Biochemist: The target is the TRAP transporter substrate-binding protein DctP from Pseudomonadota: MVDEIYETTFNSKVLAIVPYPPQVVFCKGDVSSVADLEGLKIRASGRMTAKFLDALGAQSVNISFGEVPDALQRGVVDCAVTGAGSGYSAGWWEVTDTLMTLPLGGWDPVVTAINLDKWNDLSPEDQAFLESEVSEKFEKAVWSTAQAELDQDVACLTGNGDCARGPSHSMTWAEPSADDIFTAKRILIDIVLPEWAERAGGEWVEKWNASVGKVAKIKLAVPGE

The starting design is an 89-residue minibinder: GDSDFELTIERGVRDDGRDVERVALARIRLPSGLYALILVRLYADSDDFDEPPYVSAVEVTDSSSFDDVDFDDDVTVDDPDGDRVVVRR

Where do they meet?

Structural biologist: All structures and binding effects here are computed, not measured. The binder's strands cover a hydrophobic helical surface around target F129, L130 and F138, and run alongside target V110 to I114. Polar binder residues face target S86, E149, D153 and R165, while a loop reaches target R47 and F65.

Biochemist: Taking that as the parent sequence, what do D19E and L30K do?

Structural biologist: Binder D19 touches target G85 and S86 and forms a salt bridge with R165; binder L30 rests on target D126 and L130. The pair gives a large predicted loss. No reliable pose emerges, so contacts cannot explain it, though lysine may suit a partly hydrophobic site poorly.

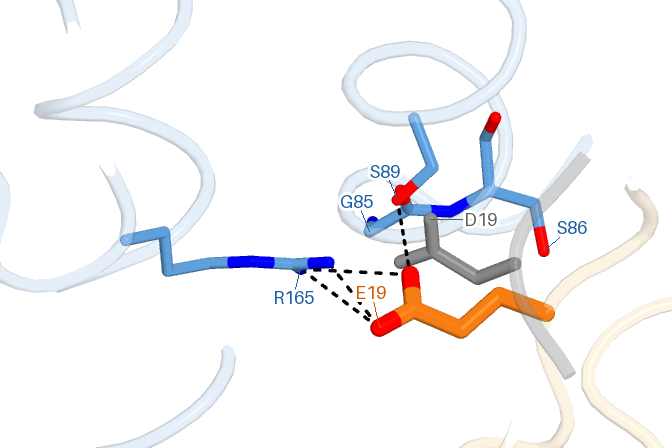
D19E near target G85, S86, S89 and R165, with the old side chain gray, the new one orange and target residues blue. Here and below, any dashes link polar atoms that lie close in one sampled model; a bond that most other predictions lack is treated as absent in the text.

Biochemist: What about A24L with L42M?

Structural biologist: Binder A24 touches target F138, and binder L42 meets target P21 and V110. Predicted affinity is higher, and this becomes the parent sequence. In a shifted pose, both keep those partners, with L24 adding target V142 and M42 adding target Y20. Longer nonpolar side chains probably fill the space better, though neither mutation can be credited alone.

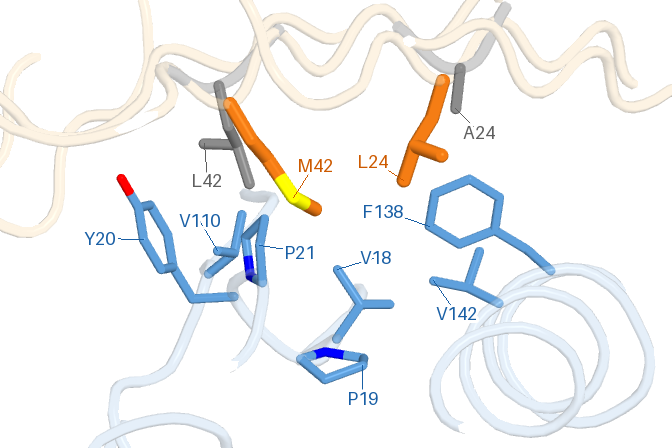
L42M and A24L with target Y20, P21, V110, F138 and V142.

Biochemist: And A26F with R29F?

Structural biologist: Binder A26 lies against target F138, while binder R29 only grazes target F129. This candidate is expected to be a much weaker binder. It has no dependable pose to inspect; one possibility is that position 26 lacks room for a ring.

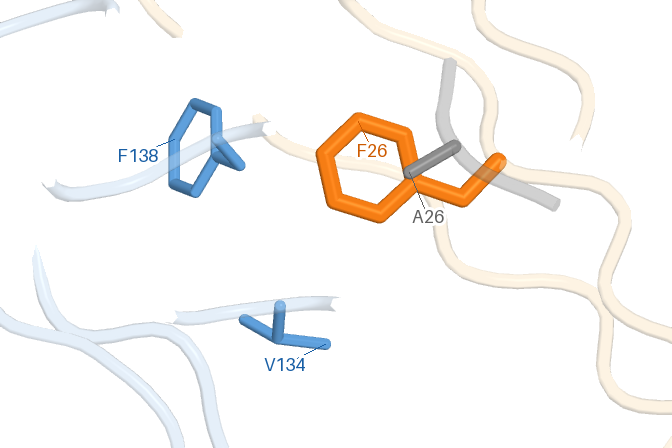
A26F beside target V134 and F138.

Biochemist: How do T76L and V85L fare?

Structural biologist: Binder T76 contacts target V111, and binder V85 contacts target W204. Predicted affinity is about the same, so neither is kept. The pose moves and neither leucine holds a steady contact, while binder D2 gains a salt bridge to target K137. The old contacts may be minor, or offset by new ones.

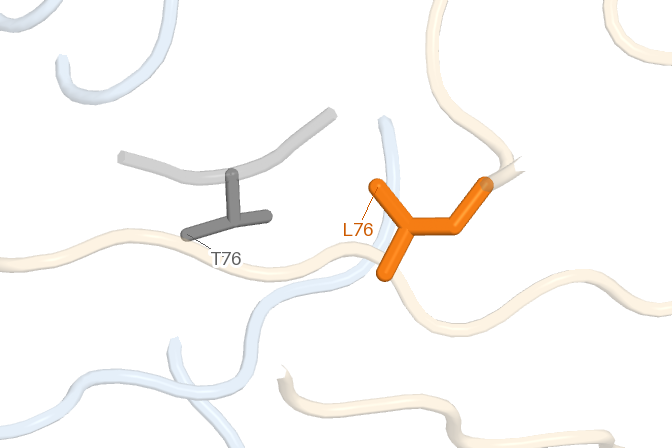
T76L, with the old binder laid onto the new pose and no target residue close enough to draw.

Biochemist: What happens with D19N and D83I?

Structural biologist: In this parent, binder D19 touches target F65; binder D83 touches target I5 and pairs with R199. The prediction is essentially unchanged, and the parent stays. N19 still meets target F65, while I83 settles against target W196, perhaps trading a salt bridge for packing of similar value.

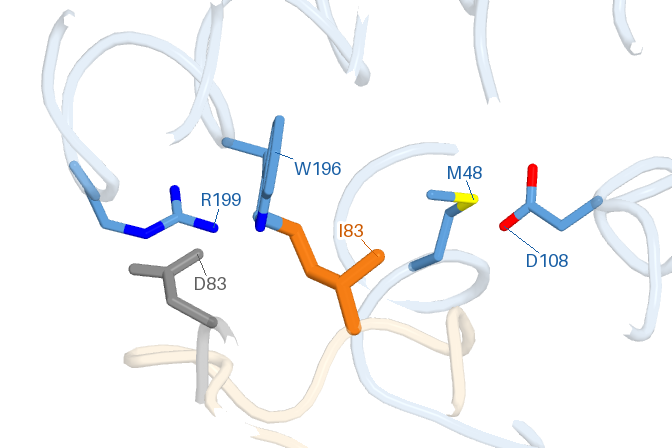
D83I near target M48, D108, W196 and R199, with the old binder laid onto the new pose.

Biochemist: What about Y43F together with F49Y?

Structural biologist: Binder Y43 hydrogen-bonds through its backbone to target Y20, and binder F49 nestles against target G46, R47, A50 and N62. The pair is predicted to destabilize the complex greatly. The binder shifts, F43 has no stable contact, and Y49 lies on target S45 and G46. Removing one hydroxyl and adding another may reshape this loop region, but this candidate cannot separate the two.

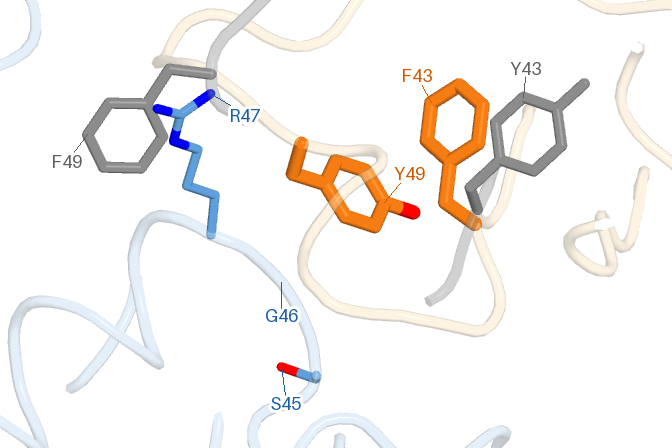
F49Y and Y43F with target S45, G46 and R47, the old binder overlaid on the new pose.

Biochemist: And R11Q with V60Y?

Structural biologist: Binder R11 touches target E149 and forms a salt bridge with D153, though near the like-charged R165. Binder V60 touches target L122. Predicted affinity is lower. Q11 makes a hydrogen bond to target D153 instead, and Y60 adds target I114 and K118. Losing a positive charge beside two acids may outweigh the added packing.

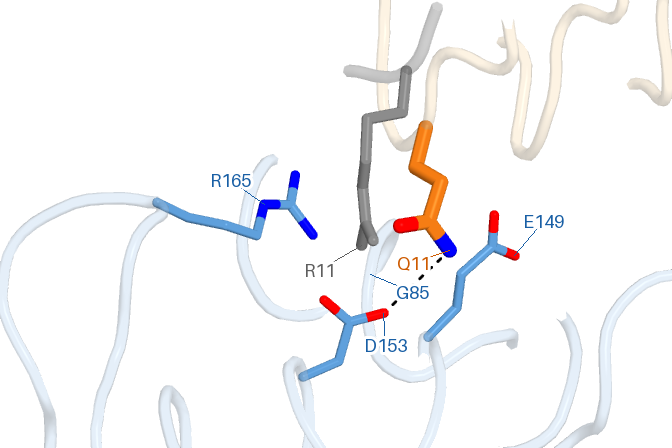
R11Q among target G85, E149, D153 and R165.

Biochemist: What do F49L and D78I do?

Structural biologist: Binder F49 spans target G46, R47, A50 and N62, whereas binder D78 has no consistent partner. There is no clear predicted gain or loss, so neither carries forward. L49 retains only target R47, and I78 picks up target F10. The new hydrophobic contact might compensate for the missing ring.

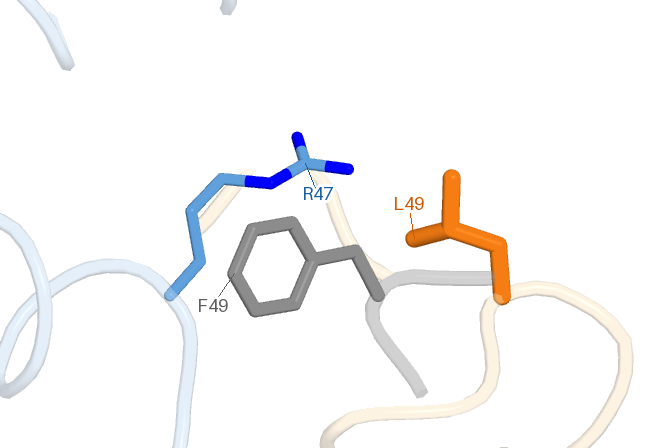
F49L beside target R47, with the old binder superimposed on the new pose.

Biochemist: How about F49P and T76V?

Structural biologist: Binder F49 starts in that same patch around target R47, and binder T76 on target V111. The predicted loss is large. P49 lands on target F65 and S86, V76 makes no lasting contact, and binder D45 loses its salt bridge to target R43. Proline's constrained backbone plausibly redirects the loop, although T76V may contribute.

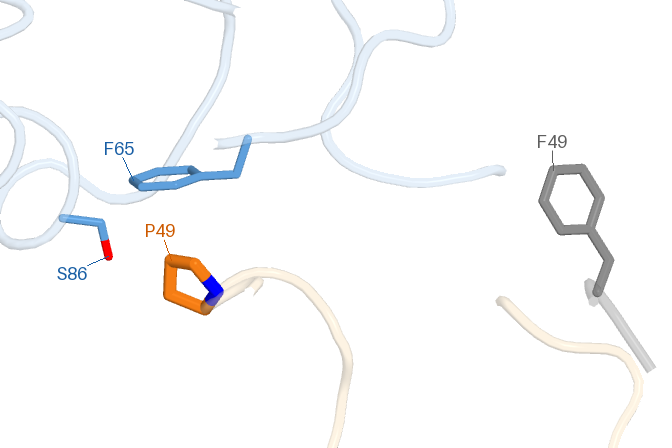
F49P with target F65 and S86, the old binder laid onto the new pose.

Biochemist: What about G12D with D47P?

Structural biologist: Binder G12 has no steady partner; binder D47 touches target S64 and hydrogen-bonds to the backbone of F65. The pair is predicted to stabilize the complex, and both join the parent sequence. D12 hydrogen-bonds to target S86 and S89 and forms a salt bridge with R165, while P47 just brushes target N62. A carboxylate suits those hydroxyls and that positive charge, a likely explanation, though proline could also help by shaping its loop.

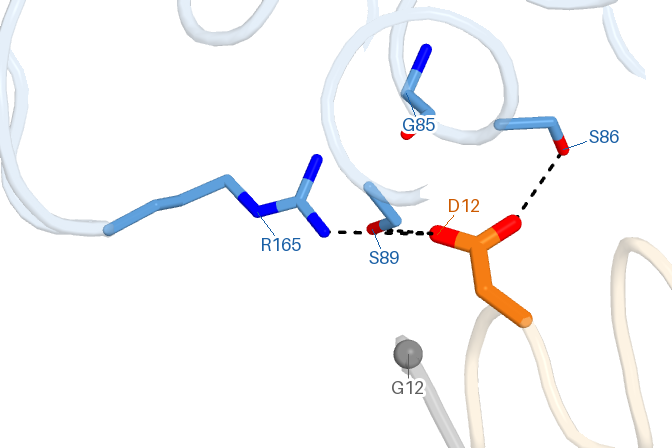
G12D near target G85, S86, S89 and R165.

Biochemist: From that parent, what do R29M and A44I give?

Structural biologist: Binder R29 skims target F129. Binder A44 touches target F65 and makes a backbone hydrogen bond to target R43. This candidate is expected to be a weaker binder. M29 remains marginal, and I44 keeps target F65 but loses the hydrogen bond. The pose shifts and binder D12 loses packing against target S86 and S89, so the branched side chain may be displacing the binder.

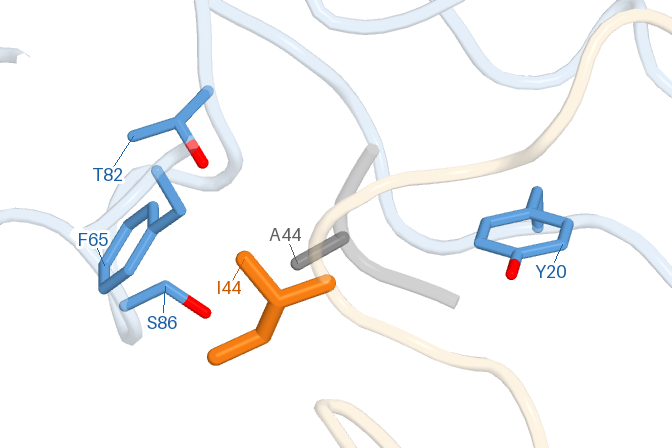
A44I among target Y20, F65, T82 and S86.

Biochemist: And D4R with S56F?

Structural biologist: Binder D4 rests on target F129, and binder S56 hydrogen-bonds to target T112. Predicted affinity is far lower. R4 still touches target F129. F56 contacts target V110, T112 and F138, with backbone bonds to V111 and A113, but the pose changes and binder R11 loses its salt bridge to target E149. Accommodating the ring probably costs more elsewhere than it earns locally, though the charge reversal may matter too.

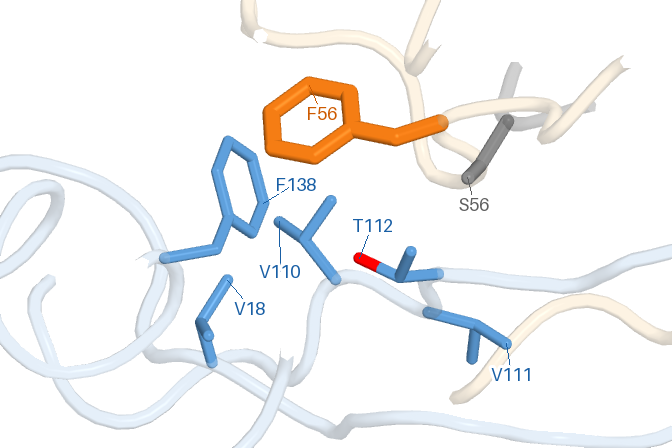
S56F with target V18, V110, V111, T112 and F138.

Biochemist: What happens with L7N and L34E?

Structural biologist: Binder L7 leans on target F138, while binder L34 lightly touches target L122 and D126. The result is a large predicted loss. In a rearranged complex, N7 hydrogen-bonds to target E149, and E34 pairs with target K118 but sits near the acidic D126. Lost hydrophobic cover and charge repulsion could both contribute.

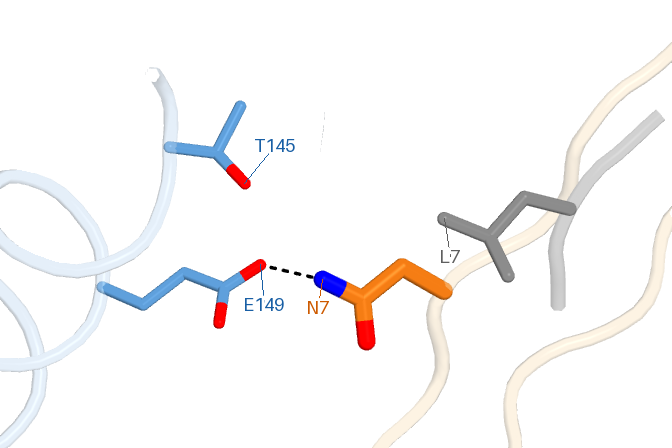
L7N near target T145 and E149, with the old binder overlaid on the new pose.

Biochemist: How does L7I with F49Y compare?

Structural biologist: Binder L7 contacts target F138; binder F49 now covers target A44, G46, R47, A50 and N62. Predicted affinity holds about level, and the parent stays. I7 keeps target F138 and adds A141, while Y49 keeps all but target A44. Both mutations seem to preserve the relevant chemistry.

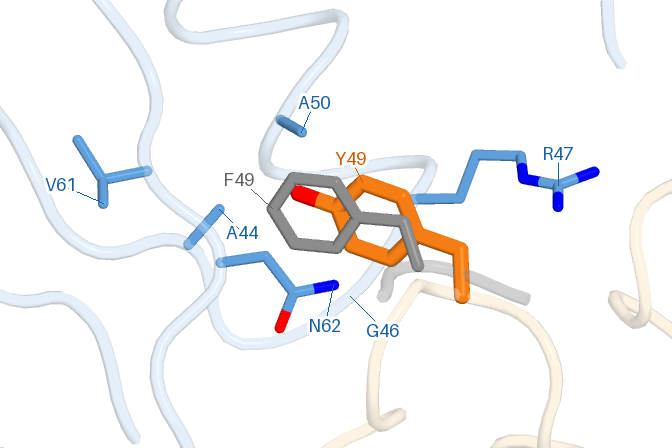
F49Y among target A44, G46, R47, A50 and N62.

Biochemist: What about L24F and P31L?

Structural biologist: Binder L24 sits against target F138 and V142, and binder P31 against target E125, D126 and F129. Together the mutations are predicted to destabilize the complex. F24 additionally reaches target T145, and L31 trades packing on target D126 for a backbone hydrogen bond. The binder moves, and its D12 loses target S86. Extra bulk or a looser loop may disturb the polar contacts farther away.

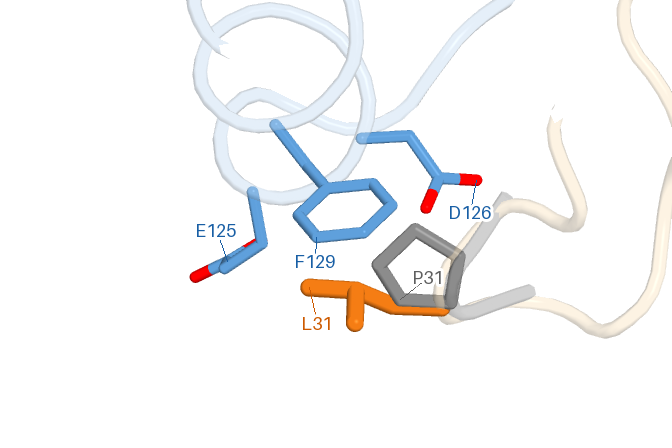
P31L beside target E125, D126 and F129.

Biochemist: And R22N with F49Y?

Structural biologist: Binder R22 touches target P21 and forms a salt bridge with E149; binder F49 occupies its patch around target R47. Little changes in predicted affinity, so neither is adopted. N22 keeps target P21 without the salt bridge, which appears dispensable, and Y49 keeps most of the ring's contacts. Tyrosine being tolerated twice points toward Y43F in the earlier loss, although that parent was different.

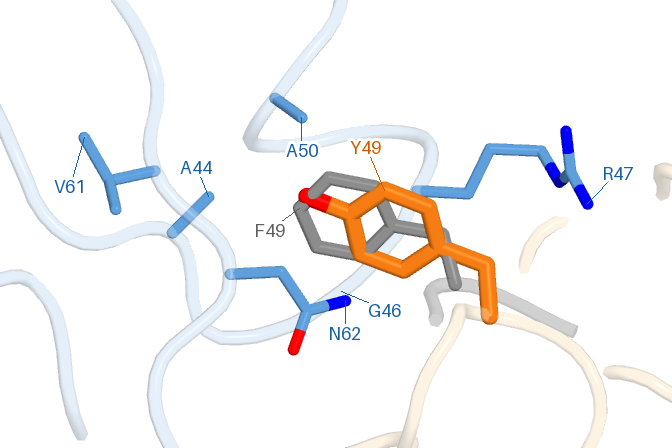
F49Y with target G46, R47, A50, V61 and N62.

Biochemist: Which design comes out best overall?

Structural biologist: The one carrying G12D, A24L, L42M and D47P. It is expected to be a stronger binder than the start, and its interface is modelled with confidence.

Its sequence is: GDSDFELTIERDVRDDGRDVERVLLARIRLPSGLYALILVRMYADSPDFDEPPYVSAVEVTDSSSFDDVDFDDDVTVDDPDGDRVVVRR

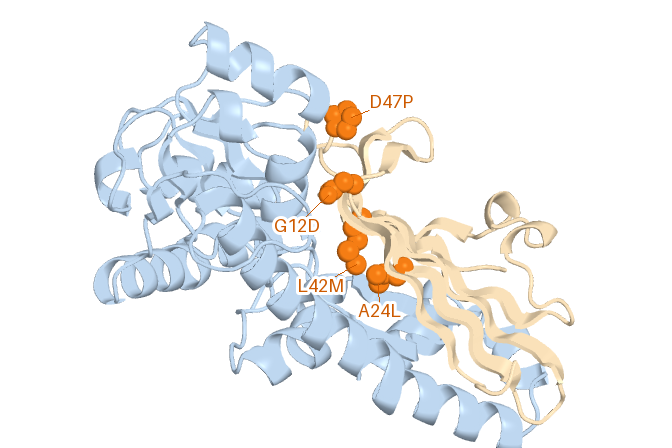
The whole final complex, with the target pale blue, the binder pale orange and side chains that differ from the start as orange spheres.

Biochemist: So what does this target want from a binder?

Structural biologist: The predictions favor moderately sized nonpolar side chains over target F138 and V142: leucine or isoleucine at binder position 7, leucine at 24 and a small alanine at 26. Methionine at binder 42 suits target Y20, P21 and V110. At the polar patch, they favor aspartate at binder 12 facing target S86, S89 and R165, and arginine at binder 11 facing target E149 and D153. In the binder's loop, proline is accommodated at 47, and phenylalanine or tyrosine at 49 covers the surface around target R47, though leucine was tolerated alongside D78I.

Because mutations came in pairs, these individual preferences are inferences. The predictions argue against aromatic bulk at binder 24, 26 or 56, polar replacements at 7 or 30, isoleucine at 44, proline at 49 and phenylalanine at 43. They favor filling available space while preserving the polar contacts, since extra local packing repeatedly accompanies a predicted loss when contacts elsewhere give way.